# Tuning a minibinder against a putative Agrobacterium synthase

Our starting design is a 66-residue minibinder for the putative phosphoribosylaminoimidazole-succinocarboxamide synthase 2 of Agrobacterium fabrum. Every structure and outcome here is a computed prediction, not a measurement.

Target: MRILDEAVIPELPNYYRGKVRENYDLPDGNRIIISTDRLSAFDQILTCIPYKGQVLTQTARYWFEQTKDICPNHVVSYPDPNVVIGKRLDILPVEVVVRGYLAGTTGTSILTLYKKGERQMYGMSLPDGMKDNQILPEPVITPTSKAFDGGHDEPLTPSEIVEKKLLTQEQWDTLSRYALALFRHGQEIAAKQGLILVDTKYEFGTDENGTIILADEIHTPDSSRYWMADSYDESFREGKRPASFDKDFVRAWVGERCDPYKDAVPKIPEDLVLQTSQVYIDAYERITGQRFVPDDSGETPLARVRRNLEPFFPGV

Starting design: MSYILTMVDFEYLGVDEDGYFVKIVIYDYKDENGKKKRVKLKVFDEDGEVDSLIFAAFELLEDEDI

Modelled complex:
């Protein structure tokens, strides 16, 4: 099975390694972003999932195209199935999370506060009697600051963002308008494919003129939660978790068999890796309505990526 | 109001019947009066991929002065 584990390309400048992506800052003010097949969980890289990086890049590509009239984004080009060239931005120090449902994991502060009797939070009022996984009256932004090394973000209210001078009021107003418009549009598109877009994370930055621009990724299976729309009503009535893309086979297998924070992770069965790969491919096809086309060129993914990035090597 | 949580310890409990990755986490913090506190939470993580609290749910187990 062909995988892209690492994409270290010595010819490219200013390398920065992320958890699952390789980054290179170009002299022209752009950035090369290469999505690898690495699977991260439990503070480590567990394995590689074939096609994961391509699925994530191409899913984000679809969504950036669908949303280009809503707000500007960082995309310049896609020279390879695993690669986006984006405009280099000054990334704003706030993670923007939009939530449409009172989902169980939305309960970092919303569900917990609600169960304690709070009805006013994050700039919204919630009715009495809400249940887990119930739709919110309106989508809400629950922003977080970027964390230190130490592994968690701090929740913020909109007023705290301006009071702490993380953003100007004008920047916050623009960013929040974009985020809510992107999310509502995302829910409309997802619904046409029988999906509920439950919540998502957005990242914004500014260009040299101070323009607010959407960066990173948008509405992928890893940055967003999706539920199968046809399972929601029954699951909600029964108090059960609605069906989602079942992409966590490897993580669940590991988590059931050891303490992955203390123990060596057991050898992961290849069939679970392949099942996970198929789930990512199926997610791409379901979200976009397009057939996934694997590369069958005979090249390794790294060789293909290198060849497609030759135009960006420093000139002679 | 906000406060800084310092993680003092945690214990991984495994995967529950709903598929959540469950941990017990212990944090220290100062309340609004400057009193040192310790909180023990049961944390339910849906997918295990994200190391952020964005996608985790909590159940308060203990809250005590220290």
């Amino acid at each position: 099975m062909r995988i892209l584990d690492e994409a270290v390309i010595p010819e490219l400048p200013n390398y920065y390694r992320g958890k699952v992506r390789e980054n290179y800052d170009l002299p022209d003010g752009n950035r090369i972003i290469i999505s690898t097949d690495r699977l991260s969980a439990f503070d480590q890289i567990l394995t590689c999932i074939p096609y994961k990086g391509q699925v994530l890049t191409q899913t984000a590509r679809y969504w950036f195209e669908q949303t280009k009239d809503i707000c500007p984004n960082h995309v310049v080009s896609y020279p390879d199935p695993n690669v986006v060239i984006g405009k280099r931005l000054d990334i704003l120090p706030v993670e923007v999370v939009v939530r449409g449902y009172l989902a169980g994991t939305t309960g970092t502060s919303i569900l917990t506060l609600y169960k304690k009797g709070e009805r006013q939070m994050y700039g919204m009022s919630l009715p009495d009697g809400m249940k887990d996984n119930q739709i919110l009256p309106e989508p809400v932004i629950t922003p977080t600051s970027k964390a230190f090394d130490g592994g968690h973000d701090e929740p913020l209210t909109p007023s705290e963002i301006v009071e702490k001078k993380l953003l100007t009021q004008e920047q916050w107003d623009t960013l929040s308008r974009y985020a809510l418009a992107l999310f509502r549009h995302g829910q409309e598109i997802a619904a046409k494919q029988g999906l509920i877009l439950v919540d998502t994370k957005y990242e914004f930055g500014t260009d040299e003129n101070g323009t607010i621009i959407l960066a990173d990724e948008i509405h992928t299976p890893d940055s967003s939660r999706y539920w199968m729309a046809d399972s929601y009503d029954e699951s909600f009535r029964e108090g059960k978790r609605p069906a989602s893309f079942d992409k966590d086979f490897v993580r669940a297998w590991v988590g059931e068999r050891c303490d992955p924070y203390k123990d060596a992770v057991p050898k992961i069965p290849e069939d679970l890796v392949l099942q996970t790969s198929q789930v990512y491919i199926d997610a791409y096809e379901r979200i976009t309505g397009q057939r996934f086309v694997p590369d069958d060129s005979g090249e390794t993914p790294l060789a293909r990526v290198r060849r497609n990035l030759e135009p960006f090597f420093p000139g002679v | 109001m906000s406060y800084i949580l310092t993680m003092v310890d945690f214990e991984y409990l495994g995967v529950d019947e709903d598929g959540y990755f469950v941990k017990i986490v212990i944090y220290d913090y100062k309340d609004e009066n400057g009193k040192k506190k310790r909180v023990k939470l049961k944390v339910f993580d849906e997918d295990g991929e994200v190391d952020s609290l964005i996608f985790a749910a909590f159940e308060l187990l203990e809250d005590e002065d220290i």

The binder's first two strands lay F10, Y12, V15, F21 and K23 across a patch that includes target F42, G255 and Y261. A binder loop carrying E46, E49 and D51 pairs with the target's arginines and a lysine. Each step mutates the best design so far, the incumbent. Mutations always refer to the binder.

## Step 1: E46 and F55

Q: Binder E46 forms salt bridges with target R225 and R241 and a hydrogen bond with T105, while binder F55 grazes target D199, S223 and R225. What do E46→Y and F55→L do?

A: The variant ranks worse and has no reliable pose. Losing an acid between two arginines is a plausible cause, though the leucine may contribute.

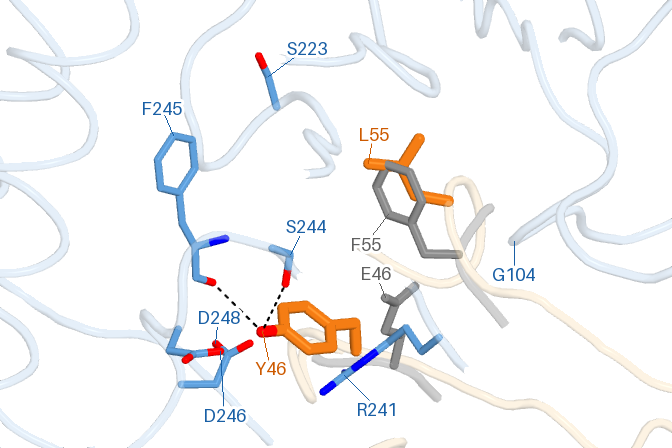
E46→Y and F55→L near target S223, R241 and D248, with old side chains gray, new ones orange and target residues blue. Throughout, dashed lines are the polar contacts of just the one model drawn; the text follows the consensus of the predictions, so the two can differ.

## Step 2: M7 and F10

Q: Binder M7 has no steady contact, and F10 rests against target Y261. How do M7→R and F10→H fare?

A: Predicted affinity falls, and the binder's placement becomes uncertain. Histidine may be too polar a partner for that tyrosine, but the arginine could also be responsible.

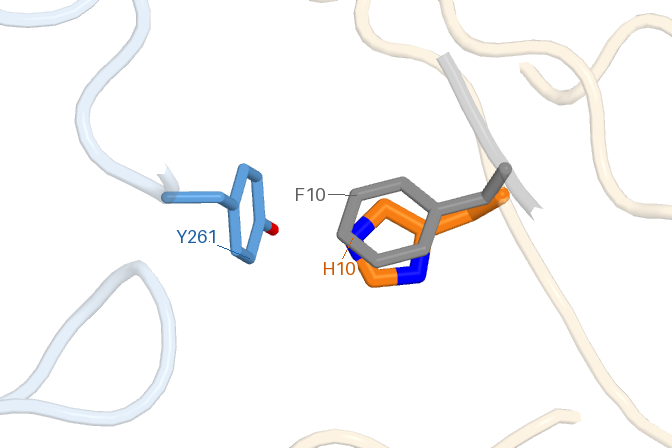
F10→H beside target Y261, overlaid on the earlier pose.

## Step 3: S52 and I54

Q: Binder S52 has no regular partner. Its neighbor I54 packs on target V97 and hydrogen-bonds to R99 through its backbone. What about S52→D with I54→S?

A: The modelled interaction gets stronger, making this the incumbent. D52 forms a salt bridge with target K201, which probably outweighs its closeness to the acidic E95. S54 only brushes the surface, while binder D47 gains a backbone hydrogen bond with target F42. Neither mutation can take sole credit.

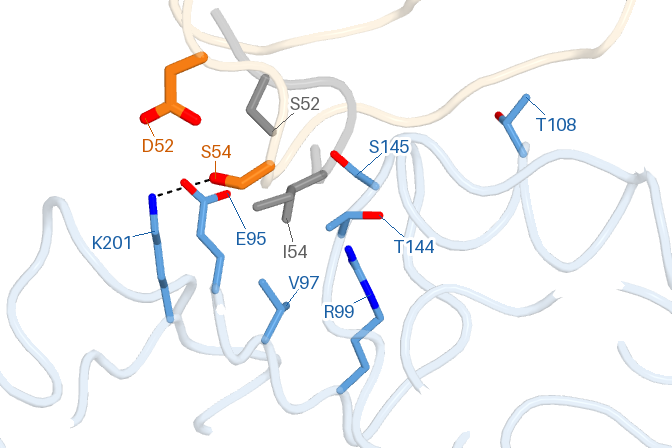
S52→D and I54→S among target E95, V97, R99 and K201.

## Step 4: L41 and L53

Q: Neither L41, in the binder's third strand, nor loop residue L53 steadily touches the incumbent's target. What follows from L41→F and L53→E?

A: The design ranks worse. F41 finds no partner, and E53 lies against target T106. The pose shifts, and the backbone bond to target F42 passes from binder D47 to G48, so a disturbed loop may be the cost.

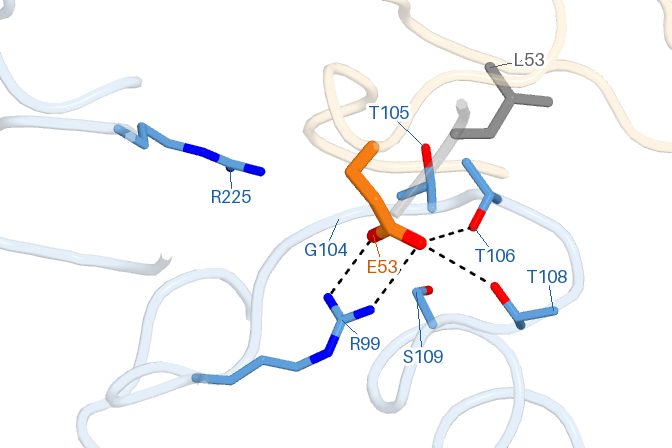
L53→E near target T105 and T106, with the old binder overlaid on the new pose.

## Step 5: F55 and D63

Q: Binder F55 now nestles against target V97, D199, T200 and K201, while D63 has no steady contact. How does F55→Y with D63→V rank?

A: Worse, with no dependable pose. The site may have little room for an extra hydroxyl, although the valine's effect cannot be separated out.

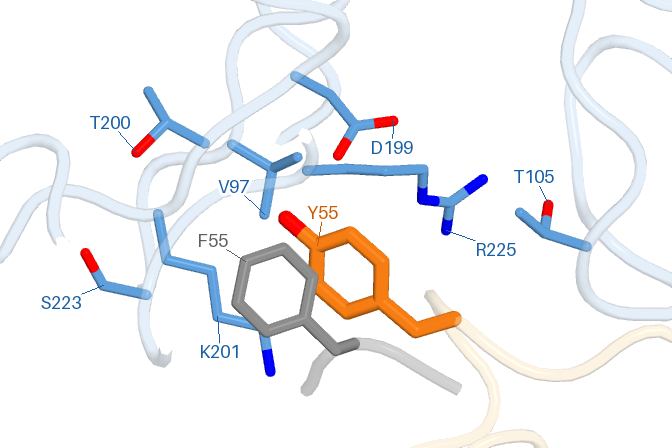
F55→Y among target V97, D199, T200 and K201.

## Step 6: L5 and D52

Q: Binder L5 has no lasting contact, and D52 pairs with target K201 close to E95. What happens with L5→F and D52→N?

A: The modelled interaction gets weaker, and no clear pose emerges. Asparagine keeps roughly the shape of aspartate but drops its charge, so the salt bridge may matter, unless F5 is the problem.

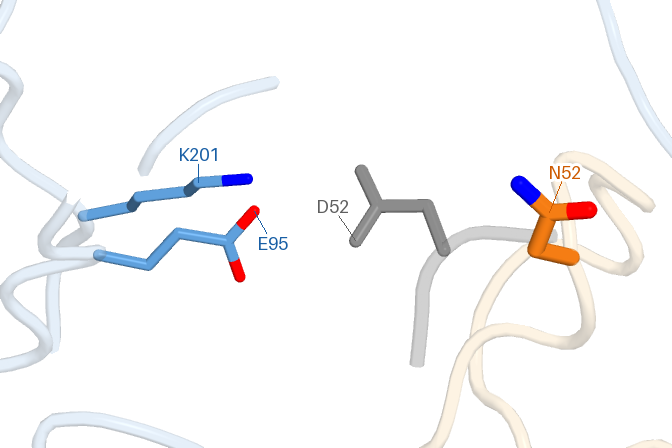
D52→N near target E95 and K201, overlaid on the earlier pose.

## Step 7: S2 and I4

Q: In the incumbent, binder S2 and I4 both lack steady contacts. What do S2→Q and I4→L bring?

A: Predicted affinity rises, and both carry forward. Q2 just reaches target K164 and L166, and L4 has no stable partner. These contacts do little to explain the gain.

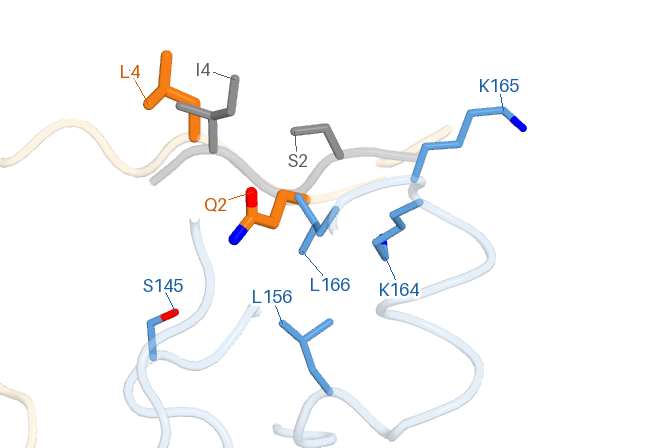
S2→Q and I4→L near target L156, K164 and L166.

## Step 8: G48 and F58

Q: The backbones of binder G48 and F58 hydrogen-bond to target Y261 and T112, respectively. What comes of G48→Q and F58→W?

A: This variant ranks far worse and cannot be placed reliably. Glycine permits backbone angles that glutamine resists, so the loop may be strained. The bulkier tryptophan is another suspect.

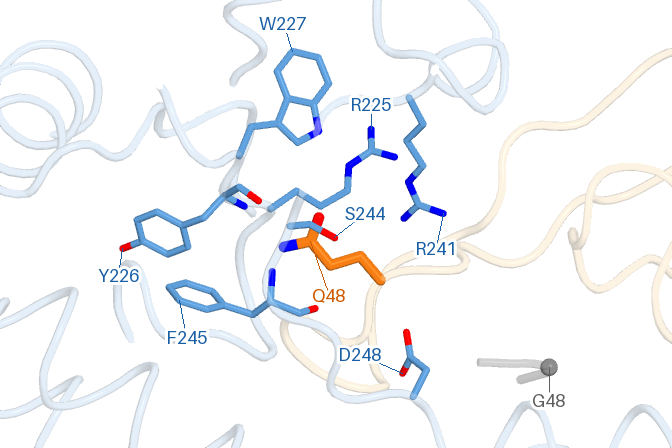
G48→Q near target R225, W227 and D248, overlaid on the earlier pose.

## Step 9: K23

Q: K23, in the binder's second strand, leans on target Y261. What does K23→Y do?

A: The modelled interaction gets stronger, and we have a new incumbent. Y23 both packs against target Y261 and hydrogen-bonds to it, a combination that likely explains the gain. The pose adjusts, bringing binder Y12 onto target F42.

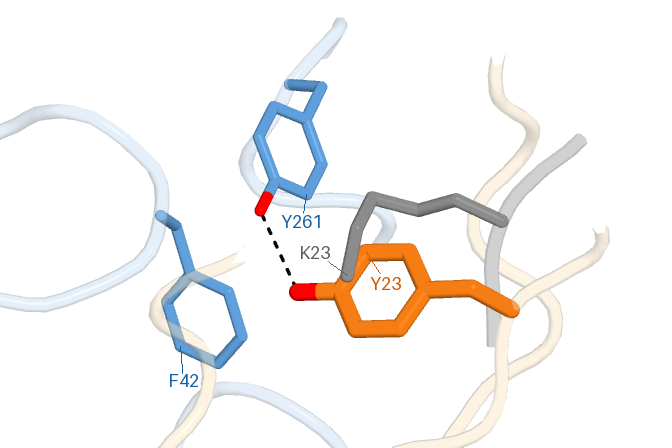
K23→Y beside target F42 and Y261.

## Step 10: Y20 and F55

Q: Binder Y20 lies on target R241. Binder F55 sits among target D199, T200, K201, S223 and R225, with a backbone hydrogen bond to R225. How about Y20→V and F55→W?

A: Predicted affinity falls. In a shifted pose, V20 meets target T105 instead of R241, and W55 packs on target V97, T200, S223 and S224 without the R225 bond. The larger ring may fit poorly, or the binder may miss its tyrosine.

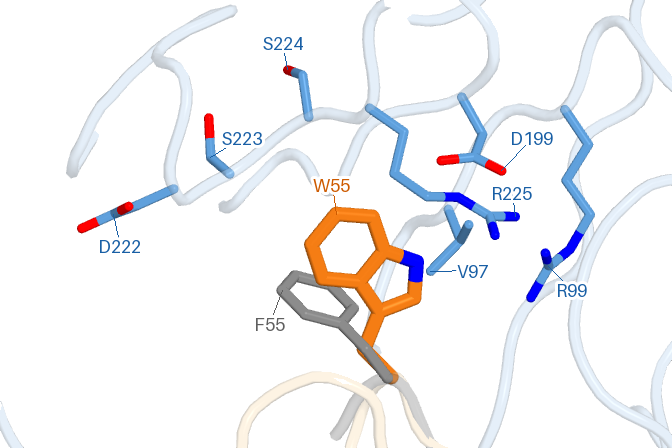
F55→W near target V97, S223 and R225, with the old binder overlaid on the new pose.

## Step 11: Y23

Q: Binder Y23 packs on and hydrogen-bonds to target Y261. What is the effect of Y23→F?

A: The modelled interaction gets much weaker. F23 still packs on target Y261, but the hydrogen bond is gone. Only a hydroxyl has been removed, which strongly suggests that the ring alone is not enough.

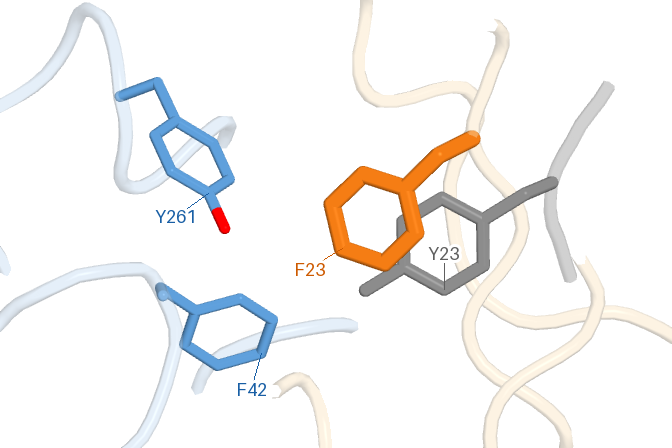
Y23→F beside target F42 and Y261.

## Step 12: D18

Q: Binder loop residue D18 hydrogen-bonds to target R241 through its backbone. Does D18→E change anything?

A: It ranks about the same, so the incumbent stays. E18 keeps the bond, as one might expect when the contact needs no particular side-chain length.

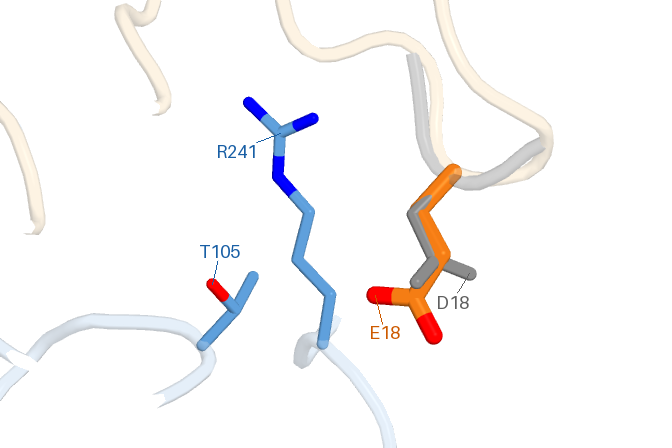
D18→E near target T105 and R241.

## Step 13: L4 and S54

Q: Binder L4 now skims target L156, E160 and K164. Binder S54 touches target K201 and makes a backbone hydrogen bond to R99. Where do L4→I and S54→A lead?

A: To a worse ranking. I4 has no steady contact, and A54 moves to target H152 as the pose shifts. Serine may help hold this loop in place, but position 4 has changed too.

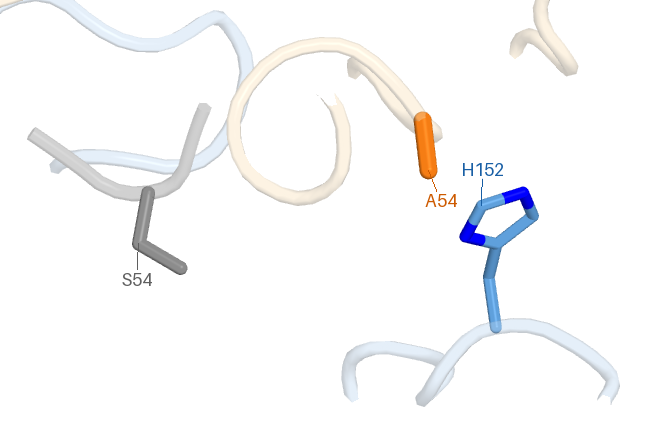
S54→A near target H152, with the old binder overlaid on the new pose.

## Step 14: D51 and A57

Q: Binder D51 pairs with target K19 and touches H152, but lies near the like-charged D43. Binder A57 rests on target G104. What do D51→R and A57→Y do?

A: Predicted affinity rises, and both are kept. R51 forms a salt bridge with target D43 and a hydrogen bond with H152, apparently turning repulsion into attraction. Y57 packs on target A103 and N133 and hydrogen-bonds to the latter. Either or both could drive the gain.

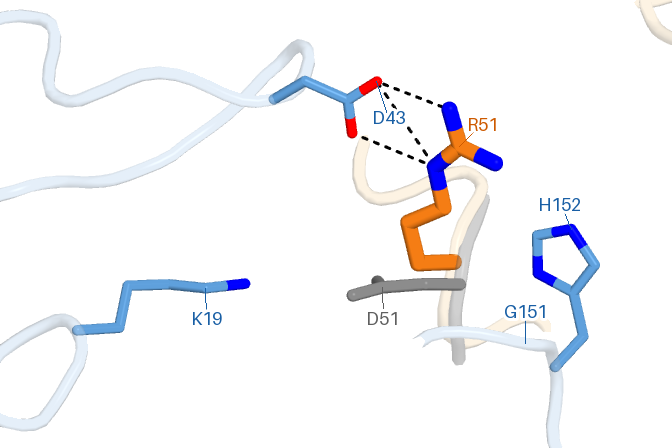
D51→R near target K19, D43 and H152.

## What this target wants

The best design comes from step 14, ranks far better than the start and has a confidently predicted interface. It carries S2→Q, I4→L, K23→Y, D51→R, S52→D, I54→S and A57→Y.

Final design: MQYLLTMVDFEYLGVDEDGYFVYIVIYDYKDENGKKKRVKLKVFDEDGEVRDLSFAYFELLEDEDI

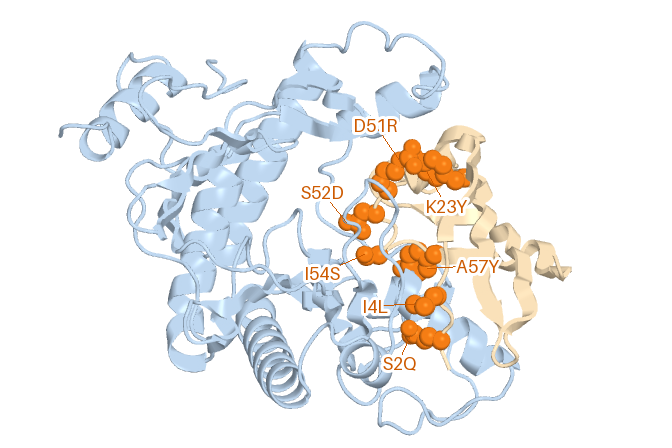
The final complex, with the target pale blue, the binder pale orange and the mutated side chains as orange spheres.

The predictions favor an aromatic cluster of binder F10, Y12, F21 and Y23 over the patch around target F42 and Y261. The clearest requirement is tyrosine at 23, with its hydroxyl intact.

In the binder's long loop, they favor charges matched to their neighbors: E46 with target R225, E49 with K19, R51 with D43 and D52 with K201. Phenylalanine suits position 55, beside target D199 and R225, and tyrosine at 57 reaches target N133. Binder position 18 accepts either acid.

Avoid phenylalanine at 23. More tentatively, because these changes came in pairs, avoid removing the charge at 46 or 52, replacing G48 or S54, or swapping F55 for leucine, tyrosine or tryptophan.